Tuning an antibody Fv against a Microbacterium DUF1905 protein

The most distinctive residue of this site was a phenylalanine set between two glycines in a target loop, next to a group of aromatic side chains on the strands. The target was a DUF1905 domain-containing protein from Microbacterium, possibly just one domain of it. All structures and binding effects here were inferred by computation, and none was observed.

Target sequence: MADPRLEVYRRDQVYPVRMIIEFDGDVFRWDAREDSAWFFTAVPPELSEEIREIPRPYRGFGSVRVRAQIGGSEWSTSIFPGSSGSYVLPLKKKVRDAESLVEGGPVSVRLEVLDG

Starting Fv: VH: QVQLTESGPGLVAPSQSLSITCTVSGFSLSRSLVHWVRQPPGKGLEWLVVIWADGDTNYNSALKSRLSISKDNSKSQVFLKMNSLQTDDTAMYYCARMGYDNYWGQGTTLTVSS VL: DIELTQSPATLSVTPGDSVSLSCRASQSIGLYFHWYQQKSHESPRLLIKYVLFRESGIPSRFSGSGSGTDFTLSINSVETEDFGMYFCQQLQDGKVTFGGGTKLEIK

Here is the predicted structure of the unmutated complex.
């Protein structure tokens, strides 16, 4: 079953593995104490499972390096395994301001999974 | 099912060398990493070294001149060597897979004493 | 090289109290920061990864917060099973640093 938002190479390919994911999500806040607030959007569960299954060297706490694009903003970062098993993408203030992202509002994301 | 088990000499005289082994099961050393961490009695955790799947390594800078790590993937074993032991090297030594799945051995005690 | 400074060294509390444990990094580290618990005669146990995310099986009374150089582990309504040592950890550039630890003990 093909996911029209998922562009992947066959699973039997070896390095470099290229995966490009597009999805719509919501901006949510993971409230930190007084002097900071972390904002995220979640990678859908099905796509998170696809990312987890990519064969790659195991080098840390399960974060995955990505090239992220939202609107006109494009940057390199990591996605992190959240408490529910879905990966989360941090949305830094510069990107939120540039793309008018607000808590509870929508976001459209393109991620290219990088080699680890 | 993932398990790490440390084994070592227990008691060593000052100026001698330590050789301890971490035996792993439930995962492959060709695809995963292992760390060594020590803890002196009543004190905190001190990271020593990591060896990655591809054999790349990184060492605690303060201890690098005395440490070496190696592994045998076919035997599922990681080896830690430390030279020029002193009494303050007395500690519990752990091997661990610190990452997405977090697993620690039970540790093996080293006492450096006359 | 990054140093982690934990405070206080010892925190004496009565069960039911809520507490905060502090860890300060010598330079900004973002989300590459984790908390461990170690009970007497046990190996360390991961509590919270990436500043914020509780490991599976960790009670909801534990939470993490912070950013940049200042990080906090909070325990709402301490239970008797929570007494022990707490260590912060960071990983950057393939090197690991632990803080010196905070002992949480019964008053």
């Amino acid at each position: 079953m093909a996911d029209p938002r998922l562009e992947v190479y066959r699973r039997d390919q070896v390095y470099p593995v290229r995966m490009i994911i597009e999805f719509d999500g919501d901006v949510f806040r993971w409230d930190a104490r007084e002097d900071s607030a972390w904002f995220f959007t979640a990678v859908p569960p099905e796509l998170s499972e696809e990312i987890r299954e990519i064969p790659r060297p195991y080098r840390g706490f399960g974060s995955v390096r990505v090239r992220a694009q939202i609107g006109g903003s494009e940057w390199s970062t990591s996605i992190f395994p959240g408490s529910s098993g879905s990966y989360v993408l941090p949305l830094k203030k510069k990107v939120r301001d540039a793309e008018s992202l607000v808590e509870g509002g929508p976001v459209s994301v393109r991620l290219e999974v990088l080699d680890g | 099912q993932v398990q790490l088990t440390e084994s070592g000499p227990g008691l060593v005289a000052p100026s001698q060398s330590l050789s301890i082994t971490c035996t792993v099961s439930g995962f492959s050393l060709s695809r995963s990493l292992v760390h060594w961490v020590r803890q002196p009695p009543g004190k905190g955790l001190e990271w020593l070294v990591v060896i990655w799947a591809d054999g790349d390594t990184n060492y605690n800078s303060a201890l690098k001149s005395r440490l070496s790590i190696s592994k045998d993937n076919s035997k599922s074993q990681v080896f830690l060597k430390m030279n020029s032991l002193q009494t303050d090297d007395t500690a519990m030594y752990y091997c661990a897979r610190m990452g997405y799945d977090n697993y620690w051995g039970q540790g093996t005690t080293l006492t450096v004493s006359s | 090289d990054i140093e982690l400074t934990q405070s206080p060294a010892t925190l004496s509390v009565t069960p039911g109290d809520s507490v905060s444990l502090s860890c300060r990094a010598s330079q900004s580290i973002g989300l590459y920061f984790h908390w461990y618990q170690q009970k007497s005669h046990e190996s360390p146990r991961l509590l919270i990864k990436y500043v914020l995310f509780r490991e599976s099986g960790i009670p909801s009374r534990f939470s993490g917060s912070g950013s940049g150089t200042d990080f906090t582990l909070s325990i709402n309504s301490v239970e008797t099973e929570d007494f022990g040592m707490y260590f912060c950890q960071q990983l950057q550039d393939g090197k690991v640093t632990f803080g010196g630890g905070t002992k949480l003990e019964i008053k």

Numbering runs sequentially along each chain. In the starting model, the light chain covered target Trp30, Trp38, Phe40 and Phe80, the heavy chain met target Tyr58 and Arg59, and both touched target Phe61. Each round was compared with the incumbent, the best design up to then.

Round one put isoleucine in place of light-chain Leu31 and phenylalanine in place of light-chain Leu52, and the pair was disfavored by the calculation. Both leucines had rested against target Trp38 and Phe40, with Leu31 also reaching target Phe80 and Leu52 target Trp30. The variant could not be placed reliably. Changed shapes may have spoiled the fit, but neither mutation could be blamed separately.

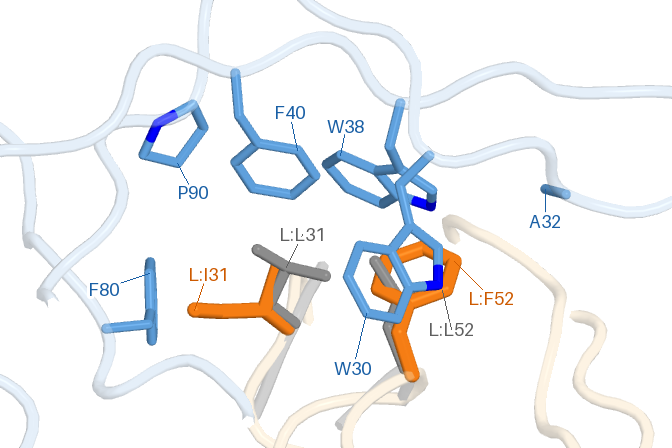
Isoleucine in place of light-chain Leu31 and phenylalanine in place of light-chain Leu52 near target Trp30, Trp38, Phe40 and Phe80, with old side chains gray, new ones orange and target residues blue. Only one of the repeated predictions is pictured each time, with dashes for its possible hydrogen bonds; a bond that most other predictions lack is treated as absent in the text.

Valine in place of light-chain Leu31, tried alone, was computed to be unfavorable. No dependable pose emerged. Valine is shorter and branches nearer the backbone, so it probably could not span target Trp38, Phe40 and Phe80 as leucine had.

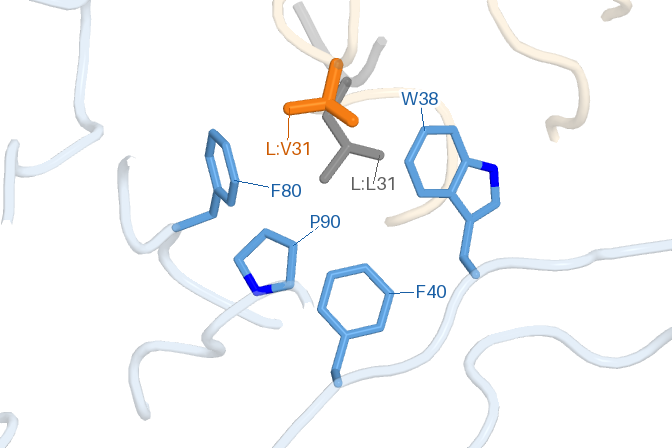
Valine in place of light-chain Leu31, near target Trp38, Phe40 and Phe80.

Next came threonine in place of light-chain Phe53, which the calculation disfavored. The ring had lain against target Trp30, Phe40 and Gly82. The new binding mode was uncertain, but a small, partly polar side chain would presumably cover that surface poorly.

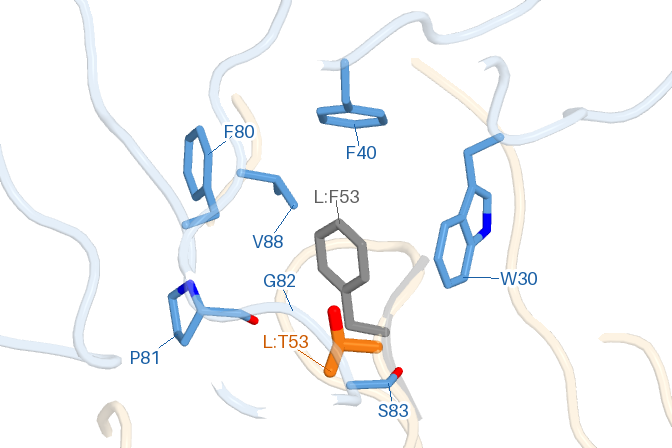
Threonine in place of light-chain Phe53, near target Trp30, Phe40 and Gly82.

Isoleucine in place of light-chain Arg54 made no real computed difference, and the incumbent stayed. Arginine had only grazed target Ser83, and isoleucine found no lasting partner. Light-chain Ser65 lost touch with target Arg33, apparently at little cost.

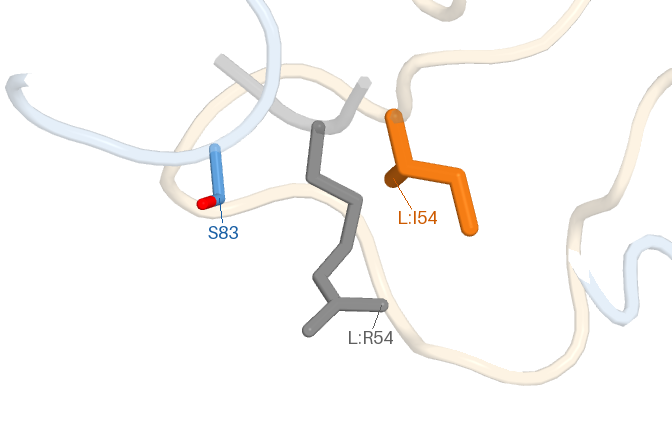
Isoleucine in place of light-chain Arg54, beside target Ser83.

Phenylalanine in place of light-chain Tyr50 was favored by the calculation and became the incumbent. The ring kept its contacts with target Phe61, Ser63, Phe80 and Pro81, while the hydrogen bonds to target Phe61 and Ser63 disappeared. Light-chain Lys49 gained contact with target Phe61, and heavy-chain Tyr100 left target Tyr58 and Gly62. Perhaps those bonds had not repaid the cost of taking the hydroxyl out of water.

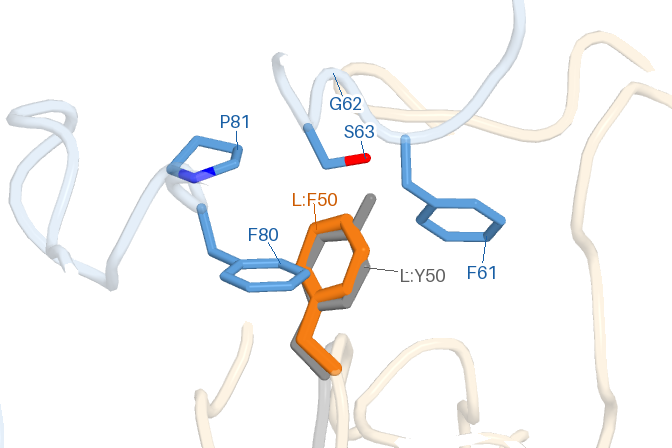
Phenylalanine in place of light-chain Tyr50, among target Phe61, Ser63, Phe80 and Pro81.

With tryptophan in place of light-chain Leu52, the computed effect was strongly unfavorable. Leucine had nestled among target Trp30, Trp38 and Phe40, with a backbone hydrogen bond to that Trp30. The variant had no trustworthy pose. Crowding was a plausible cause, consistent with the earlier pair that put phenylalanine here.

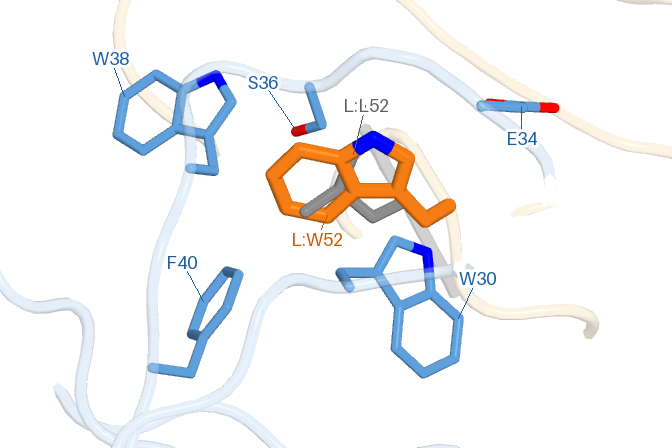
Tryptophan in place of light-chain Leu52, near target Trp30, Trp38 and Phe40.

Arginine in place of light-chain Leu31 was heavily disfavored. Leucine had been touching target Trp38 and Phe80, and the new complex could not be modelled with confidence. Arginine can stack on aromatic rings, but its length and charge probably suited this spot badly.

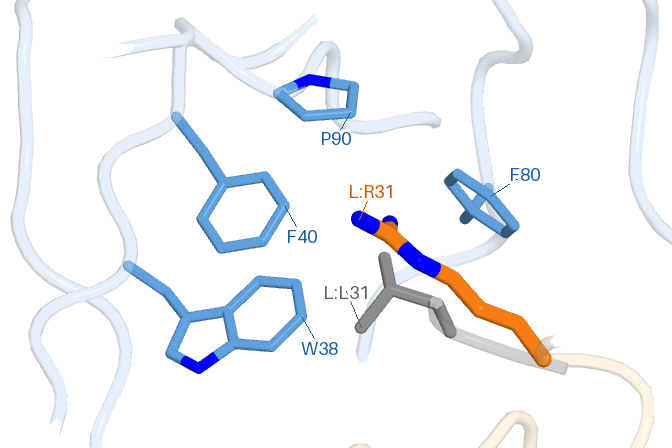
Arginine in place of light-chain Leu31, near target Trp38 and Phe80.

Round eight put isoleucine in place of light-chain Leu91, which was computed to be favorable and was carried forward. Both isomers touched target Phe61, and heavy-chain Tyr100 regained contact with target Tyr58. The different branching may have fitted better, though the contacts did not really explain the gain.

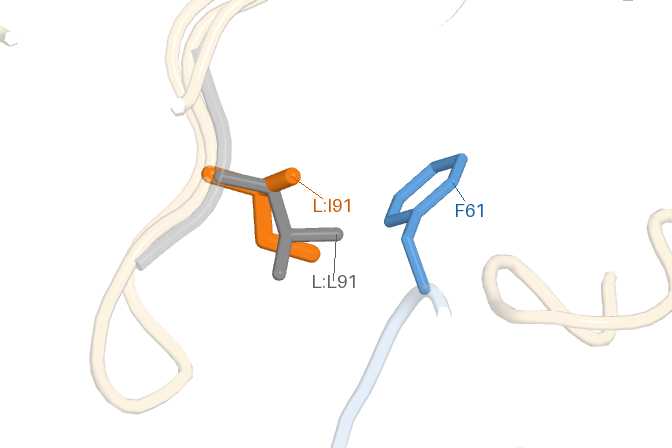
Isoleucine in place of light-chain Leu91, beside target Phe61.

Tyrosine in place of light-chain Phe53 came out as strongly unfavorable. Phenylalanine had sat against target Trp30 and Gly82, and the variant's placement was unresolved. The added hydroxyl may have lacked room or a partner. Taken with threonine, this suggested a position that preferred a wholly nonpolar side chain.

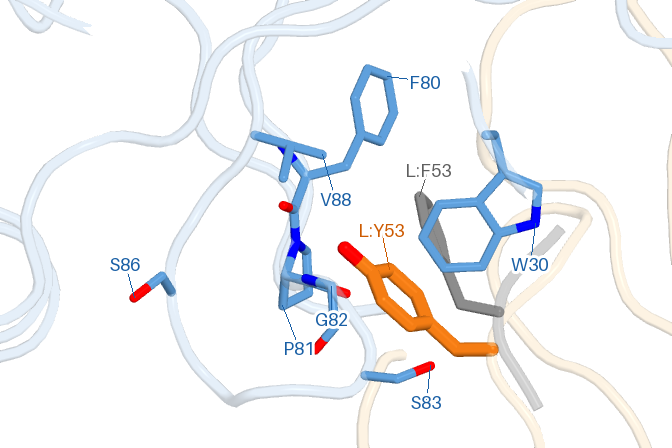
Tyrosine in place of light-chain Phe53, near target Trp30 and Gly82.

The calculation sharply disfavored methionine in place of heavy-chain Arg97 combined with tryptophan in place of light-chain Leu31. Arginine had by then been leaning on target Tyr58, and leucine on target Trp38, Phe40 and Phe80. No reliable pose resulted. Either the lost arginine or the bulky indole could have been responsible.

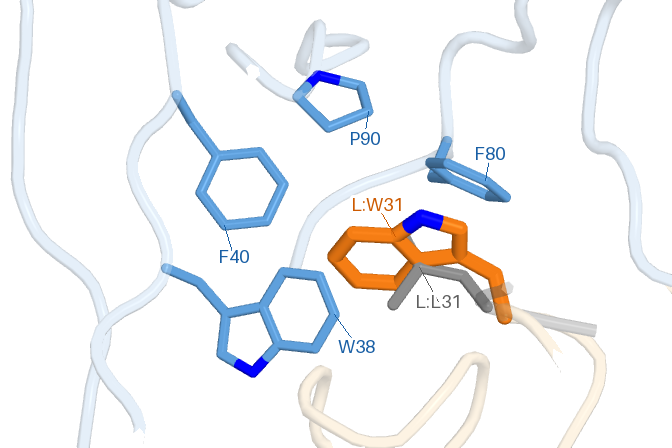
Tryptophan in place of light-chain Leu31, near target Trp38, Phe40 and Phe80.

Valine in place of heavy-chain Ala53, together with tryptophan in place of heavy-chain Asp101, was computed to be very unfavorable. Alanine had made no persistent target contact, and aspartate had only brushed target Tyr58. Those contacts did not explain the result, and the variant's pose was uncertain. The larger side chains may have disturbed the antibody's own loops.

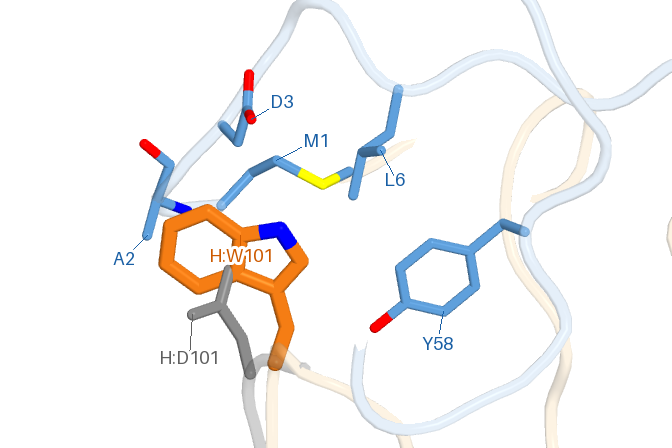
Tryptophan in place of heavy-chain Asp101, with target Tyr58 and residues near the target's N-terminus.

Serine in place of heavy-chain Gly99 was computed to be about neutral and was not kept. Glycine had skimmed target Tyr58, Gly60 and Phe61, whereas serine hydrogen-bonded to the backbone of target Gly60. Target Arg59 gained a hydrogen bond with heavy-chain Trp52 and a salt bridge with heavy-chain Asp54. However, heavy-chain Leu33 left target Tyr58 and heavy-chain Tyr100 left target Phe61, so polar gains and packing losses may have cancelled.

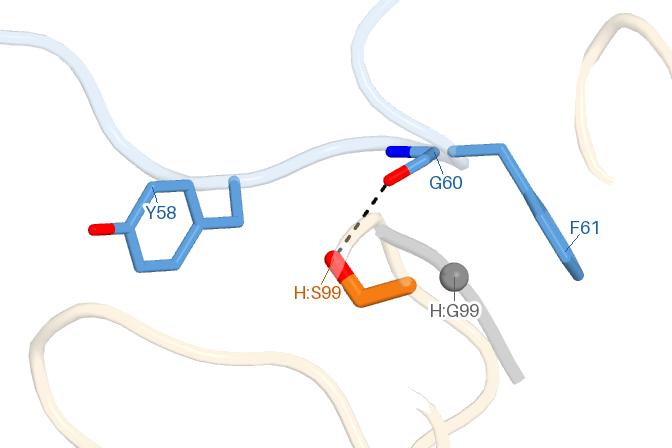
Serine in place of heavy-chain Gly99, beside target Tyr58, Gly60 and Phe61.

Glycine in place of light-chain Leu31 was strongly disfavored by the calculation. It removed the side chain that had met target Trp38, Phe40 and Phe80, and no convincing pose remained. Since smaller, larger and charged replacements had all fared poorly, alone or in pairs, leucine's particular shape seemed to matter.

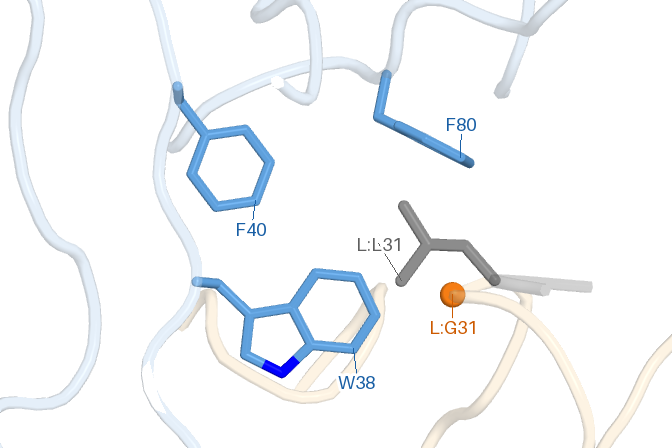
Glycine in place of light-chain Leu31, near target Trp38, Phe40 and Phe80.

Round fourteen paired glycine in place of light-chain Phe50 with asparagine in place of light-chain Gln89, and the computed effect was highly unfavorable. The ring had contacted target Phe61, Ser63, Phe80 and Pro81, while glutamine had scarcely reached target Phe61. The variant's position was in doubt. Lost packing or a looser backbone might have contributed, but the two mutations were never separated.

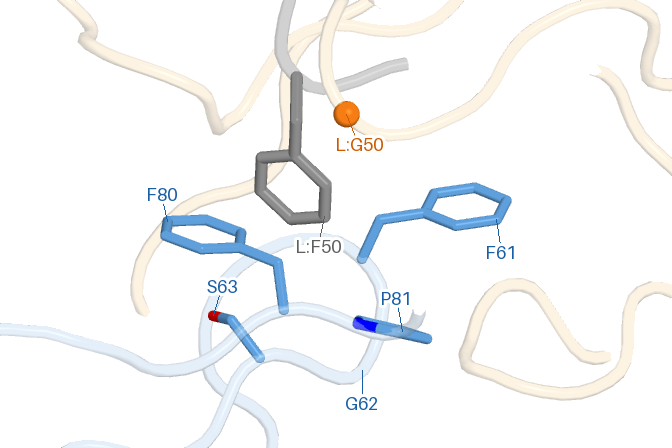
Glycine in place of light-chain Phe50, among target Phe61, Ser63, Phe80 and Pro81.

Tyrosine in place of light-chain Gly94 was strongly favored by the calculation and took over as incumbent. Glycine had made no regular contact, whereas tyrosine lay against target Arg59, a natural partner for an aromatic ring. The pose shifted, bringing heavy-chain Leu33, His35 and Val50 onto target Phe61. Heavy-chain Leu33 left target Tyr58 and Arg59, and heavy-chain Arg97 also left that tyrosine. Better enclosure of target Phe61 may have mattered as much as the new ring's own contact.

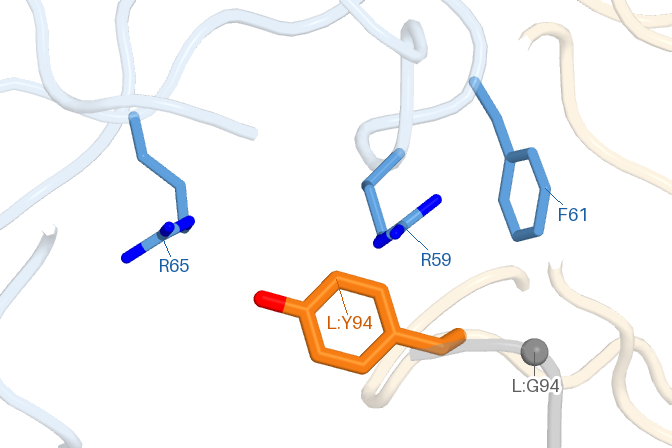
Tyrosine in place of light-chain Gly94, near target Arg59, Phe61 and Arg65.

Phenylalanine in place of heavy-chain Asp54, along with serine in place of light-chain Phe50, was computed to be favorable, and both were kept. Aspartate had touched target Pro57, with a salt bridge to target Arg59 and a backbone hydrogen bond to target Arg11. Its replacement lay along target Pro55, Arg56 and Pro57, where prolines offer nonpolar surface. Serine exchanged the old ring's contacts with target Gly62, Ser63, Phe80 and Pro81 for a hydrogen bond to that proline's backbone.

The pose moved again. Target Arg59 lost its contacts with heavy-chain Trp52 and Asp56 and light-chain Tyr94, but hydrogen-bonded to the backbone of heavy-chain Arg31, while heavy-chain Trp52 bonded to the backbone of target Tyr58. Neither mutation could take sole credit, although a ring at light-chain position 50 was evidently dispensable in this setting.

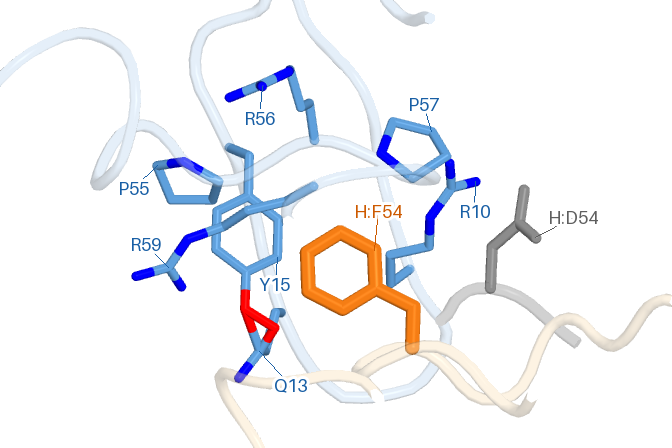
Phenylalanine in place of heavy-chain Asp54, near target Pro55, Arg56, Pro57 and Arg59.

That design was the best overall, strongly favored over the start by the calculation and with a confidently predicted interface. It carried heavy-chain Phe54 and light-chain Ser50, Ile91 and Tyr94.

Final Fv: VH: QVQLTESGPGLVAPSQSLSITCTVSGFSLSRSLVHWVRQPPGKGLEWLVVIWAFGDTNYNSALKSRLSISKDNSKSQVFLKMNSLQTDDTAMYYCARMGYDNYWGQGTTLTVSS VL: DIELTQSPATLSVTPGDSVSLSCRASQSIGLYFHWYQQKSHESPRLLIKSVLFRESGIPSRFSGSGSGTDFTLSINSVETEDFGMYFCQQIQDYKVTFGGGTKLEIK

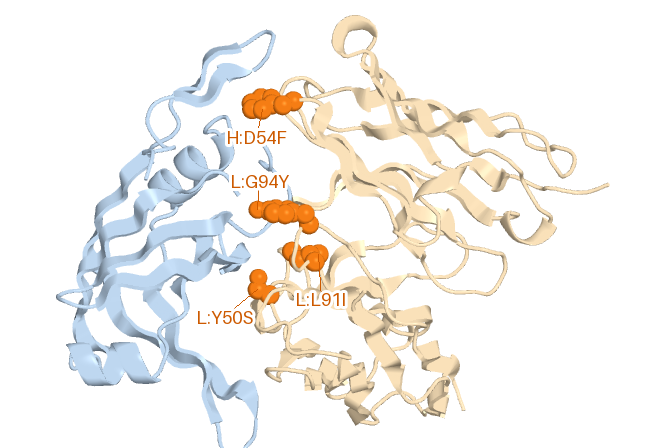
The whole final complex, with the target pale blue, the binder pale orange and side chains that differ from the start as orange spheres.

On the target's strands, the predictions favored closely fitted nonpolar side chains: light-chain Leu31, Leu52 and Phe53 against target Trp30, Trp38, Phe40 and Phe80. Around target Phe61 they favored a largely hydrophobic enclosure of heavy-chain Leu33, His35, Val50 and Trp52 with light-chain Ile91, Tyr94 and Val96. That tyrosine ended up also touching target Tyr58 and Arg65, the latter salt-bridged to light-chain Asp93. Heavy-chain Tyr100 hydrogen-bonded to the backbone of target Gly82, Gly85 and Ser86. An aromatic ring at heavy-chain position 54 and a small polar residue at light-chain position 50 were favored as a pair.

The predictions argued against shrinking or charging light-chain Leu31, enlarging light-chain Leu52, or introducing a hydroxyl at light-chain position 53. They also gave no reason to chase hydrogen bonds or salt bridges at the expense of packing on this target's aromatic side chains.